# Fitting an antibody to a helical face of a DUF1905 protein

An arginine on one helix of this DUF1905 domain-containing protein touches both chains of the starting antibody Fv, meeting an acidic side chain from each. Around it lies a mostly helical site, where charged residues border a patch of alanine, glycine and other nonpolar residues.

Target sequence: MPRFTTNLLQNGNNVGIVIPDAVVAELGGGDAVEVTIVRDDEPREVEVPPTLALALAEDSDATAAWNRLSYSRRKEYARAIADAKGDDTRARRVGKTIADLRGVS

Starting antibody: VH: EVQLQQSGVELVRAGSSVKMSCKASGYTVTFLGMNWVKQRPGQGLEWIGYNFGLLDFTTYNEKFKGKTTLTVDKSSNTAYMQLRSLTSEDSAVYFCAREFERKPETDEDYWGQGTTLTVSS VL: DIQMTQIPSSLSASLGDRVSISCRASQDVKYDLNWYQQKPDGTIKLLIYFGDYLASGVPSRFSGSGSGTDYSLTISNLEQEDIATYFCQQDDDSPATFGGGTKLEIK

The two are predicted to dock like this:
């Protein structure tokens, strides 16, 4: 069963979707199909903790590395910083995150 | 090549203050955190505190709060540690150590050579 | 503060031996445990980070293991250059804390 994500398109009074060529090839032409459409509510953005955001704003190399991270890696760093019990530990975890990011290039 | 060059041996009187330096080369000192570590003769290592110059953030081991001030000077690319109200308990070797990168391909570690402080009565 | 208990405090072994050093934390440090080597001239370098990752340039005869509160450093095929004092350190929670050290001597 093929599954894909796409955007709703407006064309005058009509609304539609474009089915990827690979999905069309898998299904075959000419047959009736049942289509299930659901809103894709899965988050793709990670809320950047404030102290990390400040550090990234001052360090373009680290920001570039941050933006190249996978969603799961960004989430791990953000969770570790957010879960710190005190400000001292949080700042240390931000410092470690920046060091890791500068090492990725 | 990254290097941390610490200031030389210090012999100072009890009750006075001293300011030690840790000059970085090969990178900009404010972009990575700097740790400071104390080692008394024949004893283990104690973490003193941490300065992250980019955010002007400093945190101290509570044991050393009030005794120490950690600063960084971007123009000279040098980190500093000041110790005040010196006693014989402050006689030790003091190290600066840069935050290491925790990636397998870039996990380089940089420690200064240490500054020996002797406090005389 | 997280207390780090390191045993033994000193160790005497022969060239070629396999030795292990134990480090116990007073609470889970989530693998954020490092091992350092201090040579007799006082210089310090990182050996193992995050529990079991070998630092760059460190011989593979050094290895780390453990989890939670209990970690170990193992040195296989002991060599003369391994004469040093070894320290564990947690950096999971501030302040960072070190074990008391293990002084290794070769007979």
């Amino acid at each position: 069963m093929p599954r894909f994500t796409t955007n709703l398109l407006q064309n005058g009074n009509n609304v539609g979707i474009v089915i990827p060529d690979a999905v069309v090839a898998e299904l075959g032409g000419g047959d009736a199909v049942e289509v299930t459409i659901v809103r894709d509510d899965e988050p793709r953005e990670v809320e950047v903790p404030p102290t990390l955001a400040l550090a990234l704003a001052e360090d373009s190399d680290a920001t570039a590395a941050w933006n190249r991270l996978s969603y799961s890696r960004r989430k791990e760093y953000a969770r570790a910083i957010a879960d710190a019990k005190g400000d001292d530990t949080r700042a240390r975890r931000v410092g470690k995150t920046i060091a890791d990011l500068r090492g990725v290039s | 090549e990254v290097q941390l060059q610490q200031s030389g041996v210090e012999l100072v009187r009890a009750g006075s203050s001293v300011k030690m330096s840790c000059k970085a080369s090969g990178y900009t000192v404010t972009f990575l955190g700097m740790n400071w570590v104390k080692q008394r003769p024949g004893q283990g290592l104690e973490w003193i505190g941490y300065n992250f110059g980019l955010l002007d953030f400093t945190t101290y081991n509570e044991k050393f709060k009030g005794k120490t001030t950690l600063t960084v000077d971007k123009s000279s690319n040098t980190a500093y540690m000041q110790l005040r109200s010196l006693t014989s308990e402050d006689s030790a070797v003091y190290f600066c150590a840069r935050e290491f990168e925790r990636k397998p391909e870039t996990d380089e570690d940089y420690w200064g050579q240490g500054t020996t402080l002797t406090v005389s009565s | 503060d997280i207390q780090m208990t390191q045993i033994p405090s000193s160790l005497s072994a022969s060239l070629g031996d396999r030795v292990s050093i134990s480090c116990r934390a007073s609470q889970d440090v989530k693998y954020d445990l490092n091992w350092y080597q201090q040579k007799p001239d006082g210089t310090i370098k990182l050996l193992i980070y995050f529990g079991d990752y070998l630092a760059s340039g460190v011989p593979s005869r050094f290895s780390g293991s453990g989890s939670g509160t209990d970690y170990s450093l193992t040195i296989s095929n002991l060599e003369q250059e391994d004469i040093a004092t070894y320290f564990c350190q947690q950096d999971d929670d501030s302040p960072a804390t070190f074990g008391g050290g293990t002084k290794l001597e070769i007979k």

All structures and outcomes here are computed predictions, untested by experiment. Antibody residues are marked heavy or light and numbered sequentially along each chain, with no antibody numbering scheme. A script chooses the edits, and each mutant is compared with the parent, the best design so far.

## Around target R92 and A99

Heavy N35 only grazes target R92, the arginine between the chains. Heavy E99, in CDR-H3, forms a salt bridge with it and rests against target K96 and A99. What is the predicted binding outcome of heavy N35→S/E99→T?

Result: A large reduction in predicted binding, so the starting design stays. The mutant has no reliable placement on the target. Shortening both side chains and removing a negative charge may leave the basic helix poorly matched, though the two effects cannot be separated.

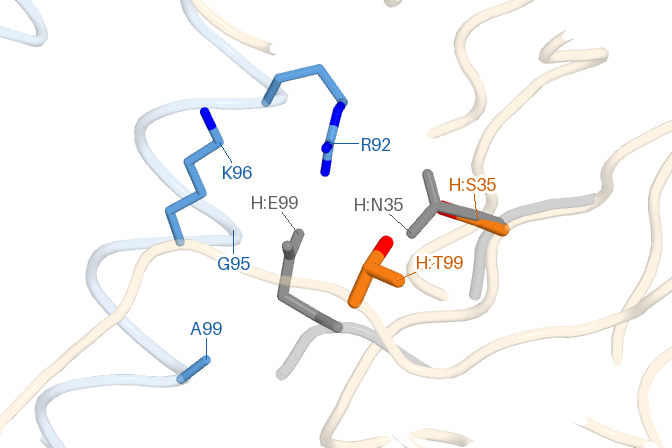
Heavy N35→S/E99→T is laid onto the parent's pose near target R92, G95, K96 and A99, with old side chains gray, new ones orange and target residues blue. Dashes in these pictures mark polar contacts in a single prediction; the discussion ignores those that don't recur across predictions.

Heavy L32, in CDR-H1, lies against target A99 and R102. Does heavy L32→F outperform the parent in modelled binding?

Result: It does, by a wide predicted margin, and it becomes the parent. Phenylalanine touches the same residues, while heavy L54 gains contact with target D59 and heavy L55 with target V94. The broad ring probably fills the space beside the small alanine more fully, and may help seat neighbouring CDR-H2.

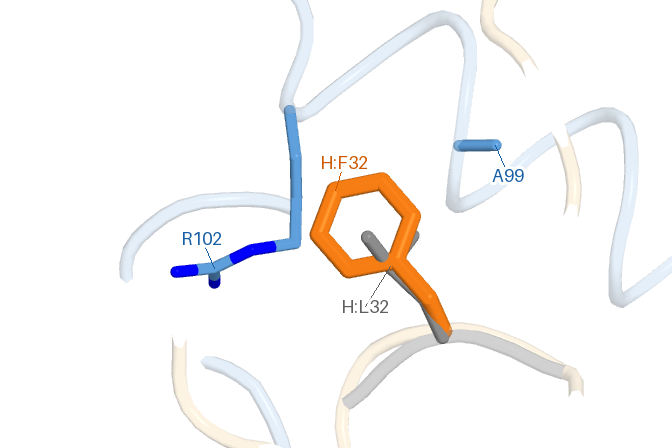
Heavy L32→F is shown with target A99 and R102.

Heavy F52, in CDR-H2, covers target V94, G95 and I98. Heavy F100 brushes target A99 and D100, and light D32, in CDR-L1, forms a salt bridge with target K96. Is heavy F52→I/heavy F100→A/light D32→S worth pursuing for binding?

Result: No, it is predicted to bind far worse and is dropped. No convincing complex emerges. Losing the ring over target G95, where glycine leaves room for a flat side chain, could matter, as could losing the charge pair. No edit can be blamed individually.

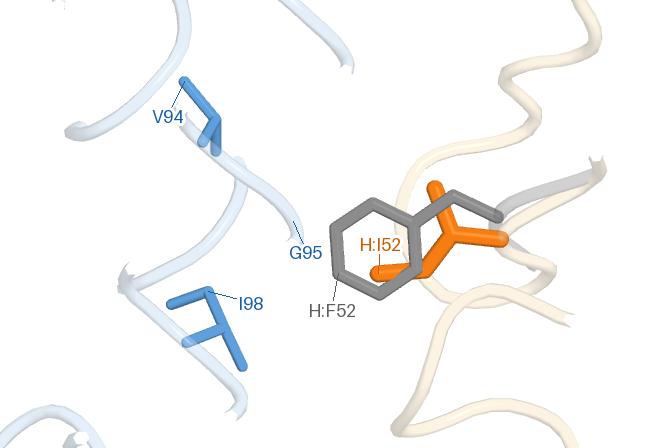
Heavy F52→I is laid onto the parent's pose beside target V94, G95 and I98.

Heavy N35 still makes only glancing contact with target R92. Does heavy N35→R damage the modelled interface?

Result: Yes, binding is predicted to suffer badly, and the parent stays. The mutant cannot be placed with confidence. A long, positive side chain here would plausibly crowd the interface and repel the target's arginine.

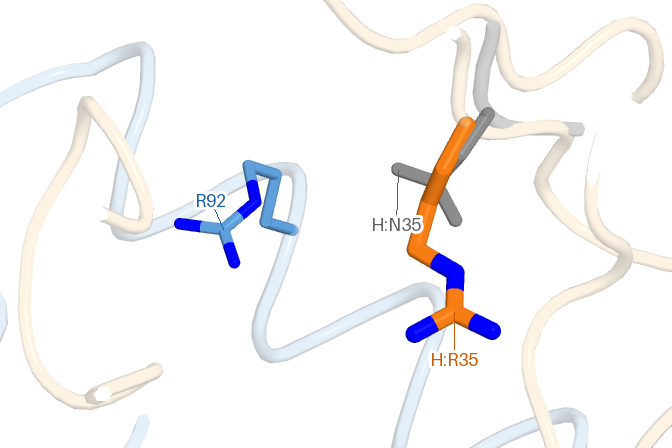
Heavy N35→R is shown with target R92.

## CDR-H3 along target K96 to G103

Heavy R102 lies against target K96, a like charge, but also holds target D100 through a salt bridge and a backbone hydrogen bond. Is heavy R102→Y expected to bind worse than the parent?

Result: Yes, predicted binding is worse, so the arginine stays. The antibody adopts a different pose, with the tyrosine against target Y71 and S72. The link to target D100 seems to be worth more than any repulsion from the lysine costs.

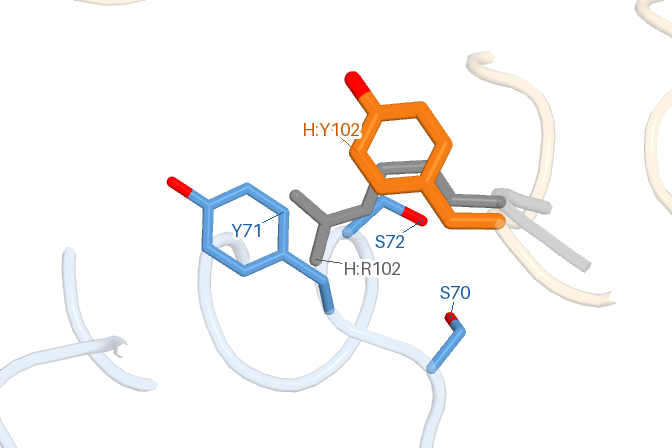
Heavy R102→Y is shown with target S70, Y71 and S72, with the parent overlaid.

Light D92, in CDR-L3, has a salt bridge and a backbone hydrogen bond with target R93, while heavy R102 pairs with target D100. In which direction does heavy R102→G/light D92→N push predicted binding?

Result: Downward in the model, and neither edit is kept. The pose changes, leaving the glycine faintly touching target S70 and S72 and the asparagine skimming target K75 and R79. This fits an anchoring role for heavy R102, although the light edit may contribute.

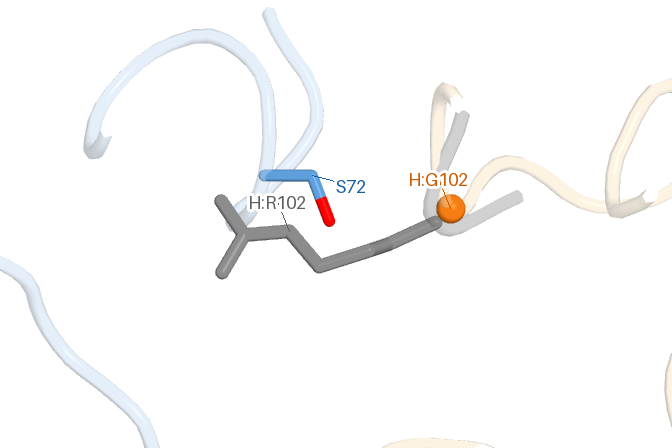
Heavy R102→G is shown with target S72, with the parent overlaid.

Heavy E99 pairs with target R92 and lies along G95, K96 and A99. Heavy E101 touches target A99 and G103, and heavy T106 also meets that glycine. What does heavy E99→V/E101→Q/T106→G do to modelled binding?

Result: Predicted binding falls steeply, and the parent stands. There is no trustworthy pose to inspect. The loop loses negative charge beside a basic helix and gains a flexible glycine, and either change might unsettle it.

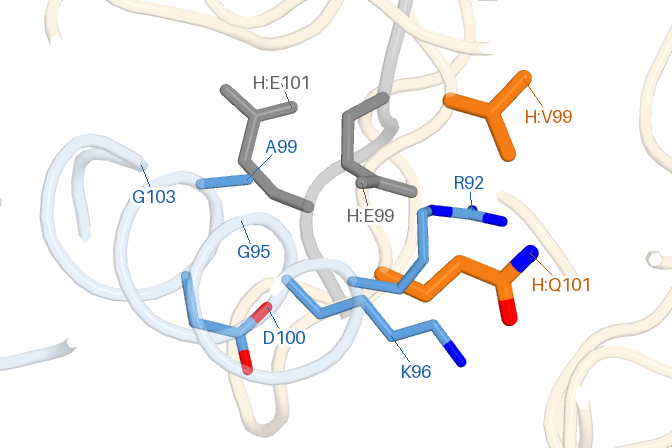
Heavy E99→V/E101→Q is laid onto the parent's pose near target R92, G95, K96, A99, D100 and G103.

Heavy E99→P changes only the glutamate that runs alongside target R92, G95, K96 and A99. Is it fair to say that this mutant outperforms the parent?

Result: No, it is predicted to bind far worse and is set aside. The antibody shifts, and the proline meets target E76. Proline removes the glutamate's reach and charge and also restricts the backbone, so the cause could be loop shape as much as lost contacts.

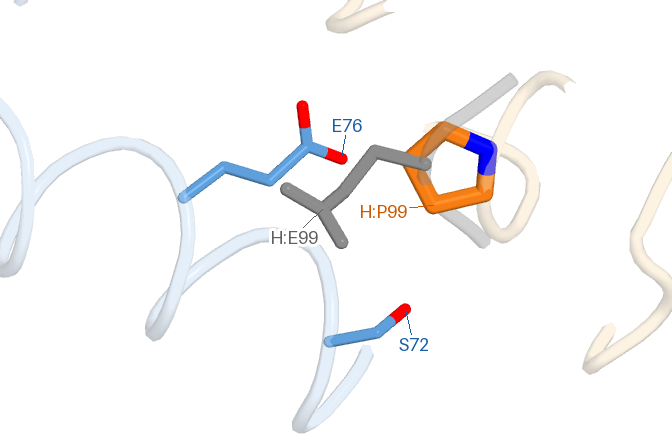
Heavy E99→P is shown with target S72 and E76, with the parent overlaid.

## The light loops and the heavy flank

Heavy F31, in CDR-H1, rests on target D59 and R102. Across the site, light D92 pairs with target R93. Is heavy F31→H/light D92→Y worth taking further?

Result: Yes, it is predicted to bind better and becomes the parent. The histidine touches target R102 and hydrogen bonds to it, while the tyrosine keeps the backbone bond to target R93 without the salt bridge. Heavy T59 gains contact with target R92. Heavy E99 gains a hydrogen bond to the backbone of target K96, but loses its contact with A99 and its salt bridge with R92. Those salt bridges thus appear dispensable here, though which edit brings the gain is unclear.

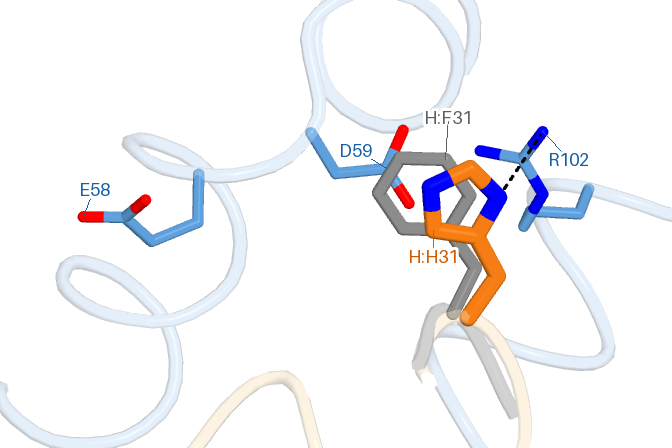
Heavy F31→H is shown with target E58, D59 and R102.

Heavy L54, in CDR-H2, nestles among target A55, E58, D59 and I98, and light Y92 has its backbone bond to target R93. Does heavy L54→R/light Y92→F harm the interface?

Result: Yes, predicted binding suffers greatly, and both edits are discarded. No dependable pose is found. Despite the nearby acids, arginine may fit poorly where leucine covers nonpolar surface. A cost from removing the tyrosine's hydroxyl cannot be excluded.

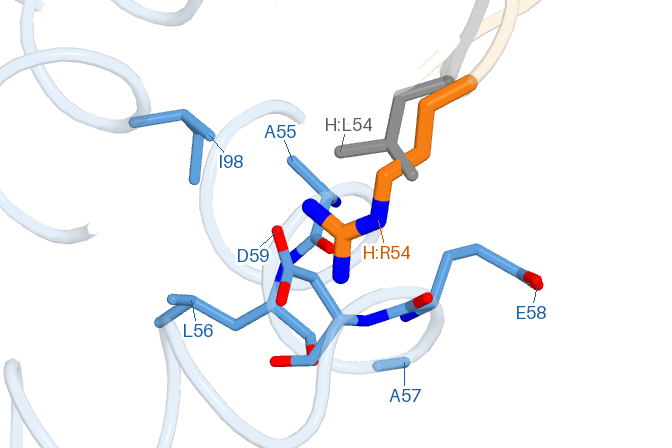
Heavy L54→R is laid onto the parent's pose near target A55, E58, D59 and I98.

Light Y31, in CDR-L1, has no consistent contact with the target. Is light Y31→K a weaker binder than the parent in the model?

Result: Yes, it is predicted to be much weaker, so the tyrosine stays. The lysine finds no lasting partner on the target either, and heavy E101 loses touch with target G103. These contacts do not explain so large a drop.

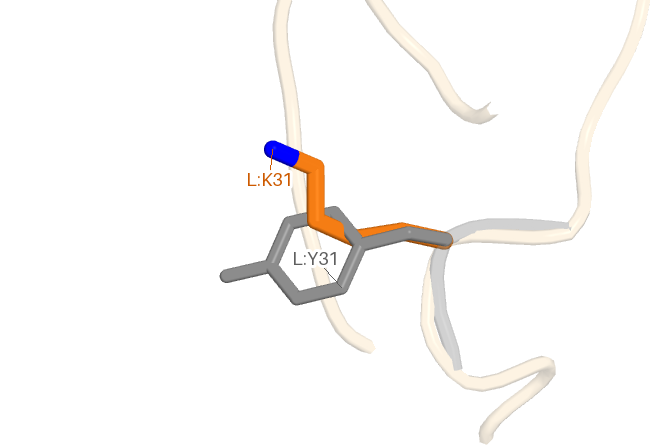
Light Y31→K is shown with the parent overlaid and no target residue close enough to draw.

Light D32 forms a salt bridge with target K96, and light Y92 makes a backbone bond with target R93. Which way does light D32→N/Y92→A move predicted binding?

Result: Sharply downward in the model, leaving the parent in place. In an altered pose, the asparagine just reaches target Y71 and the alanine has no regular contact. Asparagine resembles aspartate but lacks its charge, which makes the lost salt bridge a plausible cause, alongside the missing tyrosine ring.

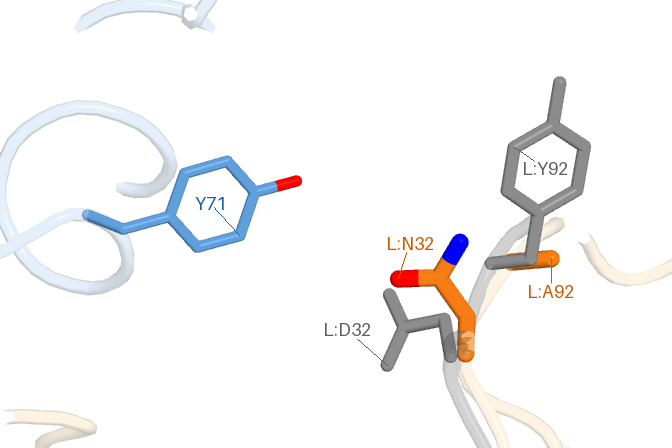
Light D32→N/Y92→A is shown with target Y71, with the parent overlaid.

Light S94, in CDR-L3, sits against target D88 and makes a backbone hydrogen bond with T89. What is the expected effect of light S94→T on binding?

Result: No meaningful shift is predicted, and the parent is retained. Threonine keeps those contacts and adds hydrogen bonds to target T89 and R92, while light D93 gains a backbone bond to target R92. The new bonds may do little more than replace bonds to water.

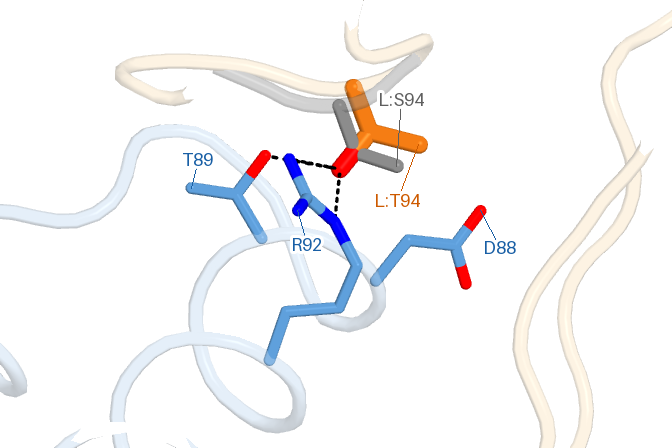
Light S94→T is shown with target D88, T89 and R92, with the parent overlaid.

Heavy T30 has no persistent target contact, heavy H31 hydrogen bonds to target R102, and light S94 meets target D88 and T89. Does heavy T30→K/heavy H31→F/light S94→T outdo the parent?

Result: Yes, predicted binding improves, and all three edits carry forward. The restored phenylalanine lies on target D59 and R102, the extra CDR-L3 hydrogen bonds reappear, and the lysine makes no stable contact. Heavy F52 gains target V94, while heavy T59 loses target R92. Since light S94→T alone is about neutral, the gain probably comes from the heavy edits or from the combination.

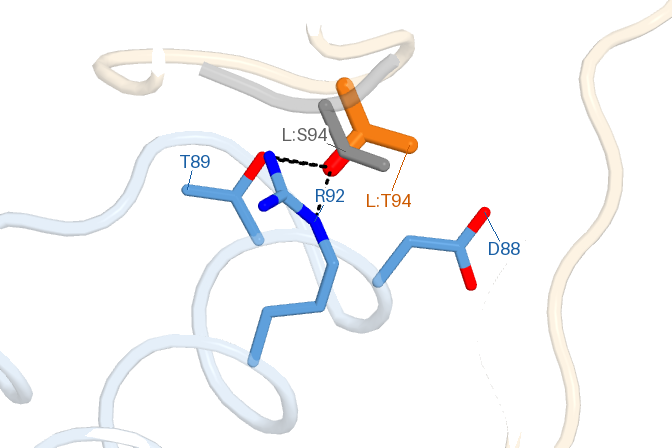
Light S94→T is shown with target D88, T89 and R92.

Heavy L55 sits in a largely nonpolar patch of target T51, L54, A55, A91 and V94, while light D32 pairs with target K96. Is heavy L55→R/light D32→R worth pursuing?

Result: No, it is predicted to bind far worse, and the parent stays. The model settles on no credible pose. One arginine would put charge into a greasy patch and the other would face a lysine, so either could be responsible.

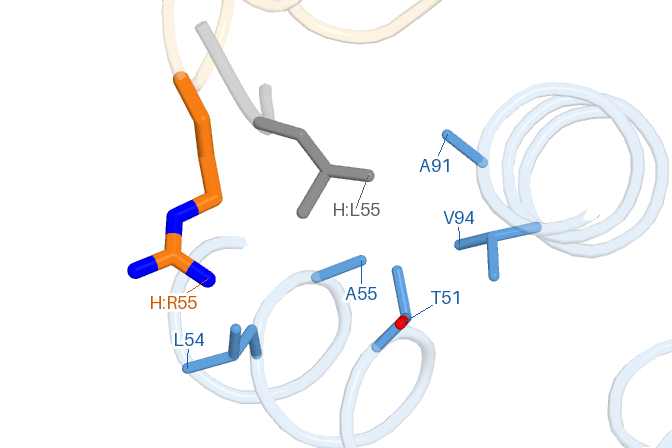
Heavy L55→R is laid onto the parent's pose near target T51, L54, A55, A91 and V94.

## The whole interface

The best design carries heavy T30→K/L32→F and light D92→Y/S94→T. It is predicted to bind far better than the start, and its interface is modelled with confidence.

Final sequence: VH: EVQLQQSGVELVRAGSSVKMSCKASGYTVKFFGMNWVKQRPGQGLEWIGYNFGLLDFTTYNEKFKGKTTLTVDKSSNTAYMQLRSLTSEDSAVYFCAREFERKPETDEDYWGQGTTLTVSS VL: DIQMTQIPSSLSASLGDRVSISCRASQDVKYDLNWYQQKPDGTIKLLIYFGDYLASGVPSRFSGSGSGTDYSLTISNLEQEDIATYFCQQDYDTPATFGGGTKLEIK

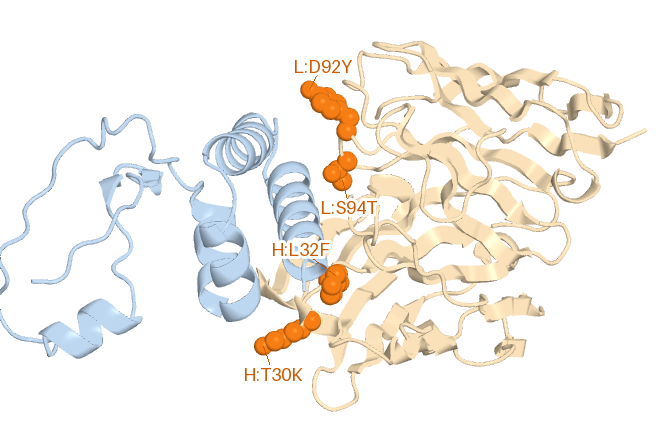
The final complex shows the target in pale blue and the antibody in pale orange, with side chains that differ from the start as orange spheres.

The predictions favor aromatic and nonpolar side chains across CDR-H1 and CDR-H2. Heavy F32, over target A99 and R102, is the only gain traced to a single edit. Heavy F31 sits beside it, while heavy F52, L54 and L55 cover the patch around target A55, V94 and I98, though the evidence for these comes from combined edits.

Along the charged helix, the predictions favor complementary partners: arginine at heavy 102 for target D100, and aspartate at light 32 for target K96. Light D91, never edited, pairs with target R92 and K96. Glutamate remains the preferred residue at heavy 99, where it lies along the helix even without its original salt bridge. Light 92 accepts tyrosine with its backbone bond intact, and light 94 takes serine or threonine.

The models argue against arginine at heavy 35, proline at heavy 99, tyrosine at heavy 102 and lysine at light 31, a position that matters despite lacking steady target contact. Less directly, they warn against putting arginine in place of the CDR-H2 leucines or taking away the acid that light 32 offers to target K96.